# Mutating a helical minibinder against a bacterial toxin

This site on a bacterial toxin mixes exposed aromatic side chains with charged groups and loop backbone. A binder has to cover the nonpolar surface while supplying partners for the polar atoms it shields from water. The design examined here is a helical minibinder of 64 residues. All structures and changes in binding are computational predictions, not experimental observations.

Target sequence: MYEWDEDKEARNRAKHRIGFSSVWQFEWDTAVYERDDRYDYGEERFRAFGYIGERPFCLVYTPRGENLRIISLRPMHEKEARRYGISKR

Starting binder sequence: MTKKEIQLERLSRLEAVPDKSAKLKEMIAKARRAIEEMSEGDKDAVIRAHGMLLNAEHQAELEQ

Folding the sequences together gives this model.
Amino acid sequence: MYEWDEDKEARNRAKHRIGFSSVWQFEWDTAVYERDDRYDYGEERFRAFGYIGERPFCLVYTPRGENLRIISLRPMHEKEARRYGISKR
Amino acid sequence: MTKKEIQLERLSRLEAVPDKSAKLKEMIAKARRAIEEMSEGDKDAVIRAHGMLLNAEHQAELEQ
């Protein structure tokens, strides 16, 4: 299952205008992956850059046994799109 | 059981679902390839397969 903190989901939806449930349409098969080590003091965090529909998104998550915990989901910034070679299609 | 073995068992259950849409059949086929090709030490491949399996399972649930 996907899991998430409901307050974090609500803040993400307010800030980025997308809910975590959009992860069910995230294209894992073509995503670009990296570890997110900017601020992680308690657990490993990872980023996946991939499509939902025709738009590229940044998904921050952490594995939790058979679950994936969703931490944030947002459209990719232009700098990120250039860095990882993934753009609106 | 290994992560791969657990995920292959879950995938086999999806493959047995009757009357699957073309979309679900493609999702299952892609997930099977990803699971079969993954190495337990390749974290990106493991996560890719895991996310693909989760999304296929959800799609099957929506169709049932």

Helix 3 of the binder forms most of the starting interface. Its I47 rests against target W28, Y61 and P63, and its L54 against target M1, Y2 and L68. Binder N55 hydrogen-bonds to target Y2 and to the backbone of V23, W24 and F26. Binder K30 and K43 form salt bridges with target D29 and E44, respectively.

Every mutation is in the binder. Each mutant is built from, and compared with, the best design so far, called the parent.

## 1. L54F + H58Y

L54F + H58Y underperforms the starting design by a wide margin in silico. Both helix 3 positions keep their target partners: M1, Y2 and L68 for F54, and W24 for Y58. Binder H50, however, loses contact with target N67 and L68. The larger rings may alter how the helix sits, but these modest contact changes do not explain so large a drop.

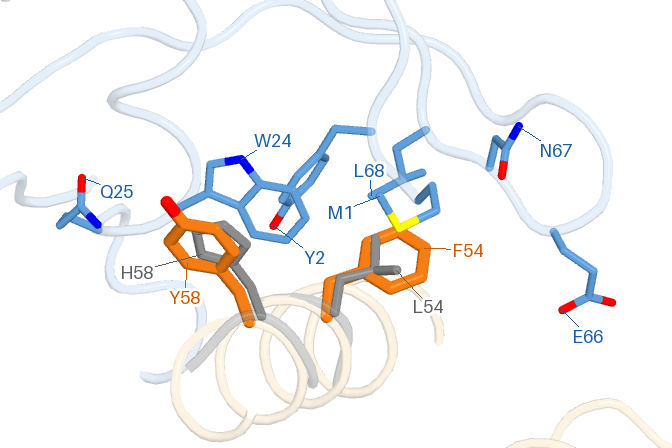
L54F + H58Y near target M1, Y2, W24 and L68, with old side chains gray, new ones orange and target residues blue. Dashes in these pictures mark polar contacts in a single prediction; the text goes by what most predictions agree on, which may be fewer bonds.

## 2. M52L + L54A + N55L

In silico, M52L + L54A + N55L heavily underperforms the parent, and no reliable bound arrangement emerges. Leucine cannot reproduce the hydrogen bonds of binder N55, alanine offers less surface to target M1, Y2 and L68, and the methionine touching target D29 is replaced. Any of these helix 3 changes could contribute.

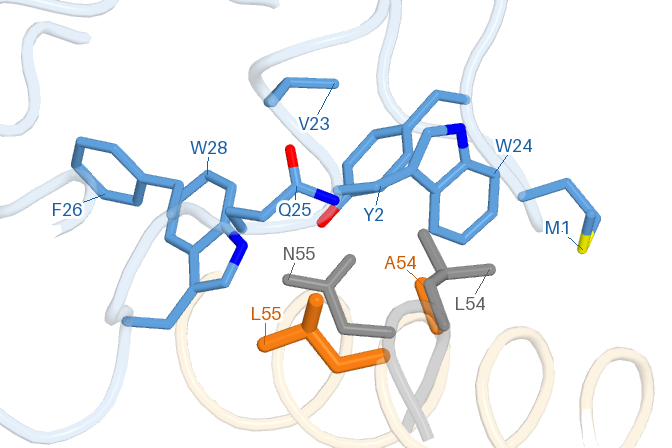
N55L and L54A near target M1, Y2, V23, W24 and F26.

## 3. V17T + E37R

V17T + E37R roughly matches the parent in silico and is not retained. Binder position 17 lies in a loop and position 37 in helix 2. Neither touches the target consistently before or after mutation, which probably explains why even a charge reversal matters little.

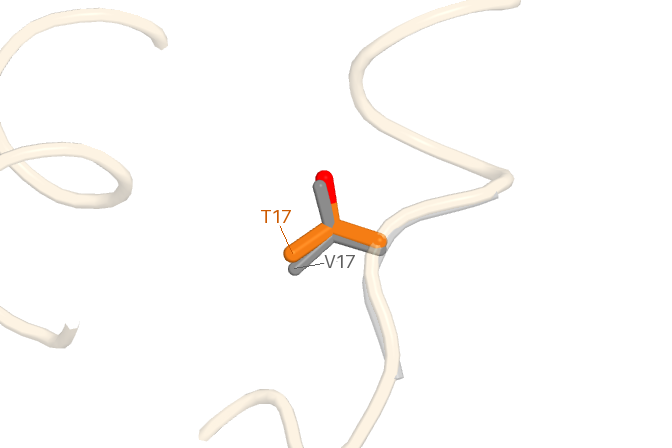
V17T, with no target residue close enough to be drawn.

## 4. K43E + D44H

K43E + D44H outperforms the parent in silico and takes its place. Early in helix 3, binder position 43 trades a salt bridge with target E44 for one with R35, and also reaches target F46. Binder D44 touches only target Y33, whereas H44 lies against Y33, E34 and F46. A largely neutral ring plausibly suits this aromatic and acidic patch better than a carboxylate, although neither mutation is tested alone.

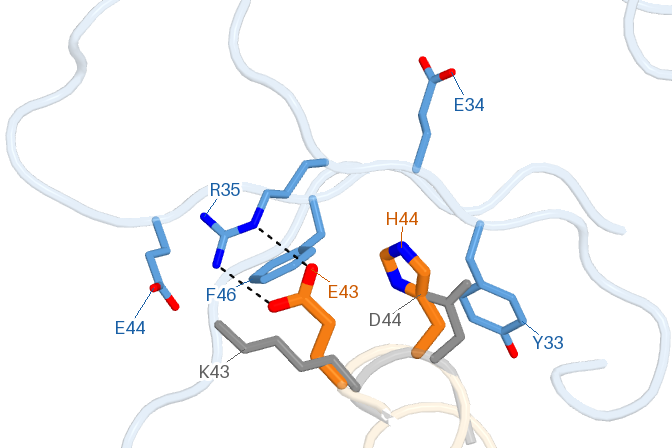
K43E + D44H near target Y33, E34, R35, E44 and F46.

## 5. G51I + M52I + H58I

G51I + M52I + H58I underperforms sharply in silico. In helix 3, G51 only grazes target Y2, W28 and L68, while I51 presses against M1, Y2, N67 and L68. The binder shifts: position 52 leaves target W28 and D29, and position 58 moves from target W24 to F46 and P63. Binder E43 and H44 also lose their aromatic contacts. Branched bulk where the helix runs close to the target may force this displacement.

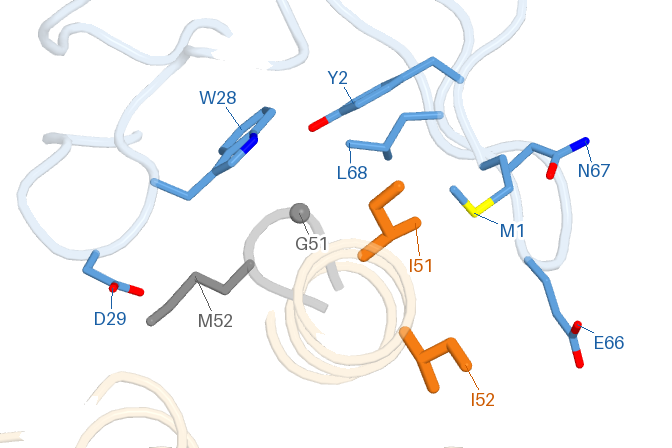
G51I and M52I near target M1, Y2, W28, D29 and L68.

## 6. E43L + R48Y + G51A

The mutant E43L + R48Y + G51A greatly underperforms the parent in silico. Binder L43 keeps target F46 but cannot pair with R35. Binder Y48 hydrogen-bonds to target D29, but lacks arginine's positive charge and its contact with Y33. The new methyl at position 51 meets target W28. Despite small gains elsewhere, binder H44 loses target E34 and F46, and binder I47 loses P63, suggesting that helix 3 is less well seated.

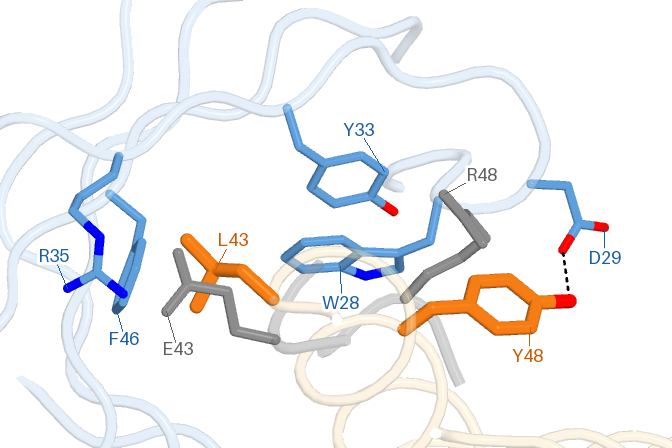
R48Y and E43L near target W28, D29, Y33, R35 and F46.

## 7. H50K + L54F

H50K + L54F outperforms in silico and becomes the parent. In helix 3, H50 hydrogen-bonds to the backbone of target E66; K50 instead bonds to the backbone of G65 and forms a salt bridge with E66. Binder F54 keeps target M1, Y2 and L68. Binder I47 now reaches L68 too, and the backbone of binder G51 gains a hydrogen bond to target Y2, suggesting a closer fit. L54F is also present in mutant 1, so its effect probably depends on the surrounding residues.

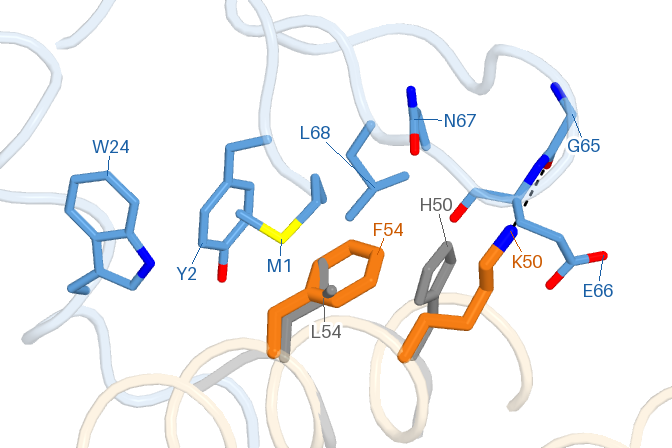
H50K + L54F near target M1, Y2, G65, E66 and L68.

## 8. I47W + G51M

With I47W + G51M, the design severely underperforms in silico. Binder I47 touches target W28, Y61, P63 and L68, but W47 retains only L68. Binder M51 contacts target Y2, W28 and L68 at the expense of the backbone hydrogen bond to Y2. New contacts appear with target W24 and Q25, while binder E43 loses R35 and F46. The enlarged side chains, one helical turn apart, probably prop the helix away from its seat.

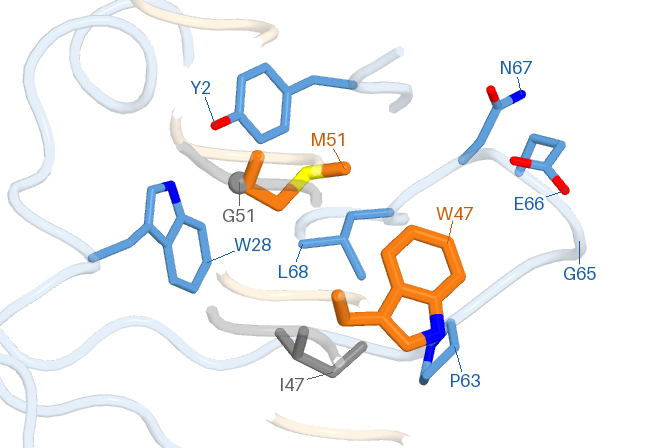
I47W + G51M near target Y2, W28, P63 and L68.

## 9. H44E + G51I + H58L

H44E + G51I + H58L markedly underperforms in silico, and the model cannot place it reliably on the target. Glutamate puts a negative charge where binder H44 touches target Y33, E34 and F46. Isoleucine adds bulk where binder G51 bonds to target Y2, and leucine removes the ring beside target W24. Repulsion and crowding are both plausible causes.

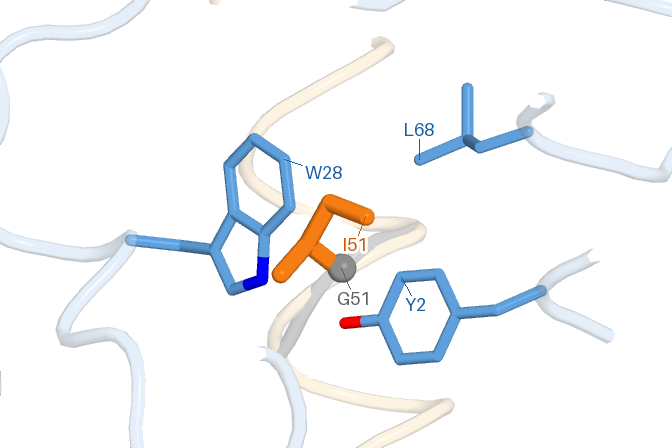
G51I, with the mutant laid onto the parent's pose, near target Y2, W28 and L68.

## 10. K30G + R48N + N55Y

In silico, K30G + R48N + N55Y underperforms by a large margin, with no well-defined complex. The first two mutations remove both positive charges beside target D29, and glycine may also destabilize helix 2. Tyrosine at binder position 55 is probably too large to recreate the amide's hydrogen bonds with target Y2 and the nearby backbone. These effects cannot be separated here.

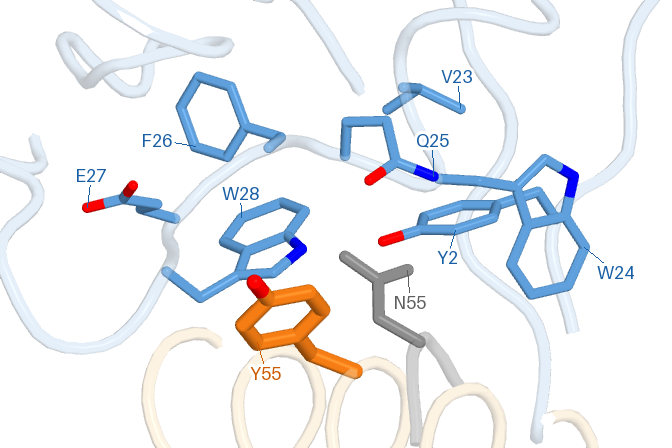
N55Y near target Y2, V23, W24 and F26.

## 11. K30R + M52G

K30R + M52G substantially underperforms the parent in silico. Binder R30 preserves the salt bridge from helix 2 to target D29. In helix 3, G52 gives up methionine's contact with D29 and only brushes target W28. Binder N55 loses some contact with target Y2 and its bond to the V23 backbone, while binder E43 approaches the like-charged target E44. Glycine, which removes surface and loosens helices, is the likelier cause, though it is not isolated.

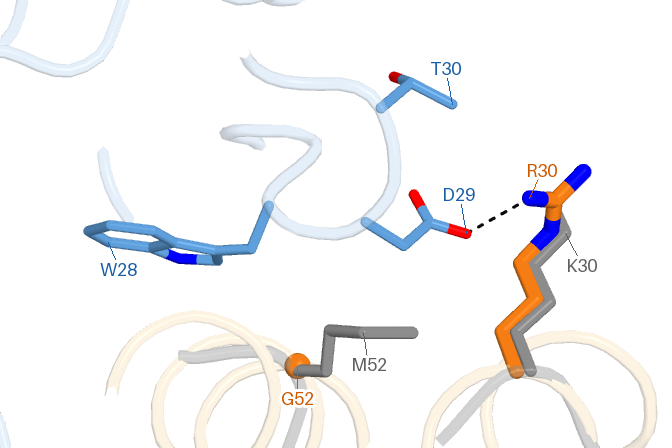
K30R + M52G near target W28, D29 and T30.

## 12. E43A + G51F

E43A + G51F underperforms in silico. Binder A43 reaches neither target R35 nor F46. Binder F51 lies against target Y2, W28 and L68, but its backbone no longer bonds to Y2. Binder I47 and F54 both lose L68, although F54 gains target W24, and binder K50 loses its bond to target G65. The new ring appears to gain contacts by displacing those of its neighbors.

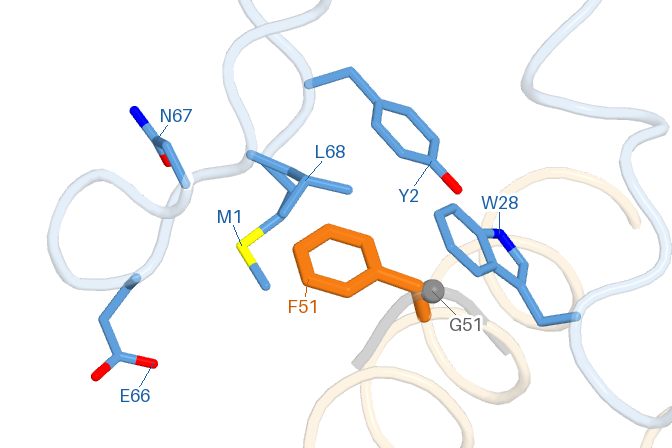
G51F near target Y2, W28 and L68.

## 13. K30V + E43Y + H58F

The parent outperforms K30V + E43Y + H58F in silico. Binder V30 still touches target D29, binder Y43 lies against target F46 and P63, and binder F58 stays beside target W24. The salt bridges to D29 and R35 are both gone, however, and the added nonpolar surface apparently does not compensate for their combined loss.

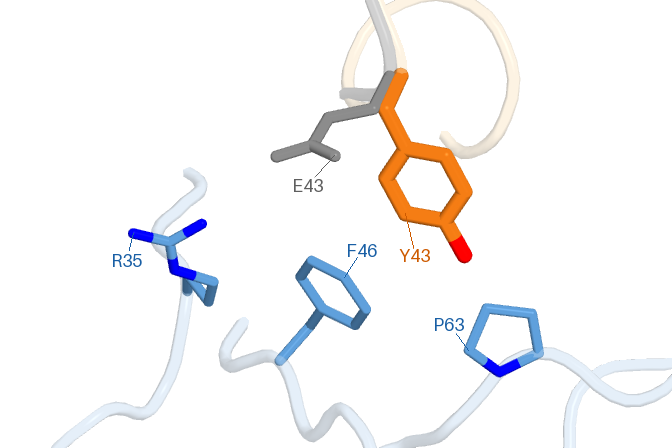
E43Y near target R35, F46 and P63.

## 14. I47W + N55F

I47W + N55F strongly underperforms in silico, and its position on the target is unresolved. Tryptophan may not fit where binder I47 nestles among target W28, Y61, P63 and L68. Phenylalanine has no polar side-chain atoms to replace the hydrogen bonds of binder N55. As with leucine and tyrosine at position 55, accompanying changes prevent a firm attribution.

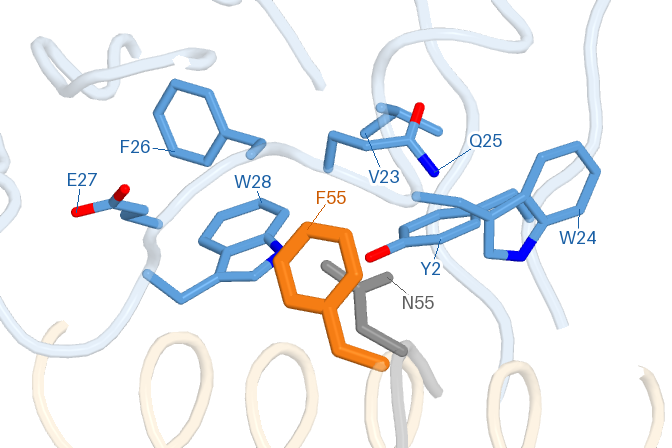
N55F, with the mutant laid onto the parent's pose, near target Y2, V23, W24 and F26.

## 15. E40D + K50L

E40D + K50L performs on a par with the parent in silico and is not carried forward. Binder position 40, in a loop, makes no lasting target contact with either side chain. Binder L50 gives up lysine's interactions with target G65 and E66 and leans against L68 instead. Nonpolar contact seems able to stand in for polar interactions here.

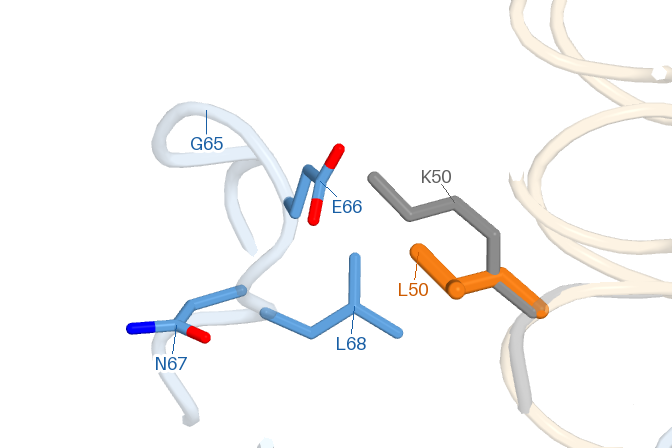
K50L near target G65, E66 and L68.

## 16. Q7M + A22P + E43V

In silico, Q7M + A22P + E43V outperforms the parent and replaces it. Binder M7 in helix 1 loses glutamine's marginal contact with target E66, and position 22 in helix 2 remains off the interface. Binder V43 keeps target F46 without the salt bridge to R35. Binder R48 leaves target W28 and gains a hydrogen bond to the D29 backbone, while binder K50 moves from target E66 to L68. These exchanges do not clearly explain the gain, which could owe something to the mutations outside the interface.

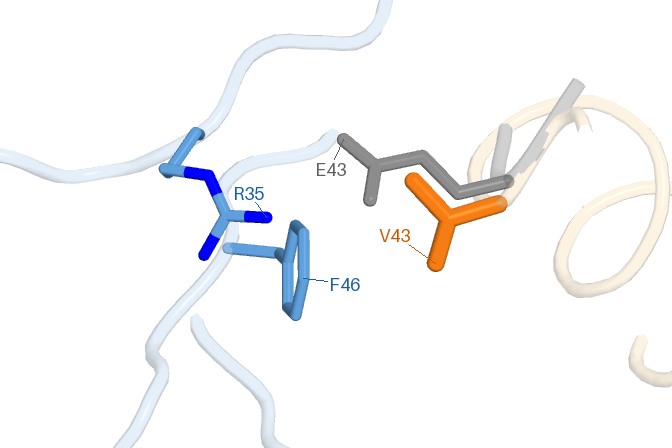
E43V near target R35 and F46.

## 17. R10F + M52H

R10F + M52H underperforms the parent in silico. In helix 1, F10 loses arginine's faint contact with target M1. Binder H52 touches target W28 and D29, as methionine does. Binder R48 regains W28 but loses its bond to the D29 backbone, and binder I47 loses target P63. The less flexible histidine may disturb its neighbors, although an effect of R10F cannot be excluded.

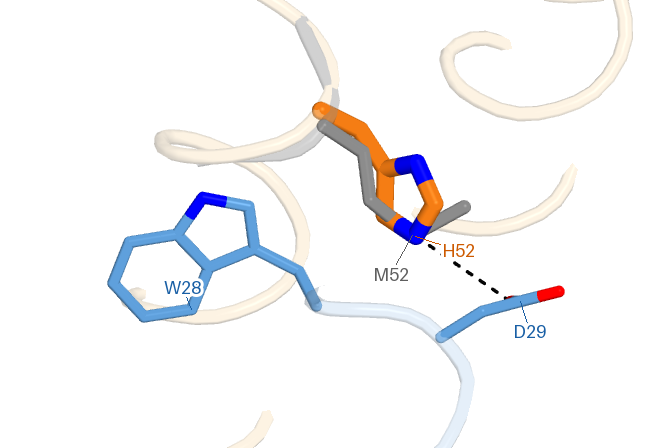
M52H near target W28 and D29.

## What the target wants from a binder

Mutant 16 is the best design overall. It carries Q7M + A22P + K43V + D44H + H50K + L54F relative to the start, which it far outperforms in silico, and its interface is predicted with confidence.

Final binder sequence: MTKKEIMLERLSRLEAVPDKSPKLKEMIAKARRAIEEMSEGDVHAVIRAKGMLFNAEHQAELEQ

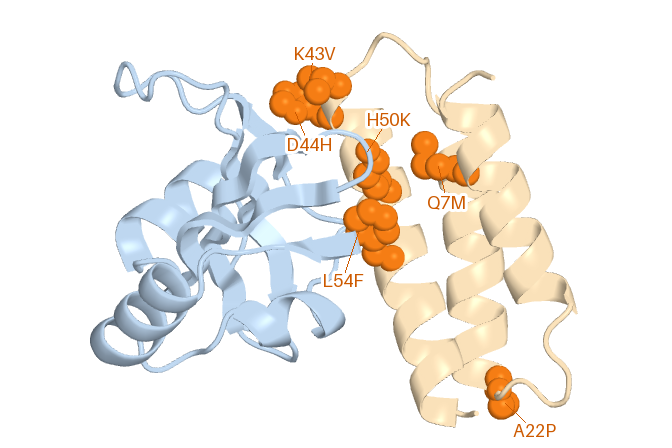
The whole final complex, with the target pale blue, the binder pale orange and side chains that differ from the start shown as orange spheres.

The predictions favor a closely seated helix 3, though most of the evidence comes from combined mutations. Three binder positions appear central. I47 supplies a medium-sized aliphatic group to target W28, Y61, P63 and L68. G51 leaves room for the helix to approach and bond to target Y2. N55 offers a small amide to Y2 and the backbone of V23, W24 and F26.

Around this core, the predictions favor binder H44 against target Y33, E34 and F46, and a flexible M52 beside target W28 and D29. They also favor positive charges at binder positions 30 and 48 for D29, a hydrophobic residue at 54 over target M1, Y2 and L68, and histidine at 58 beside target W24. The edges are more permissive: binder position 43 accommodates glutamate or valine against target F46, and position 50 accommodates lysine or leucine.

The changes to avoid, according to the predictions, are any side chain at binder position 51, tryptophan at 47, loss of the amide at 55, glycine at 52 and, more tentatively, an acid at 44. Added bulk at the center of this interface tends to disrupt the contacts around it.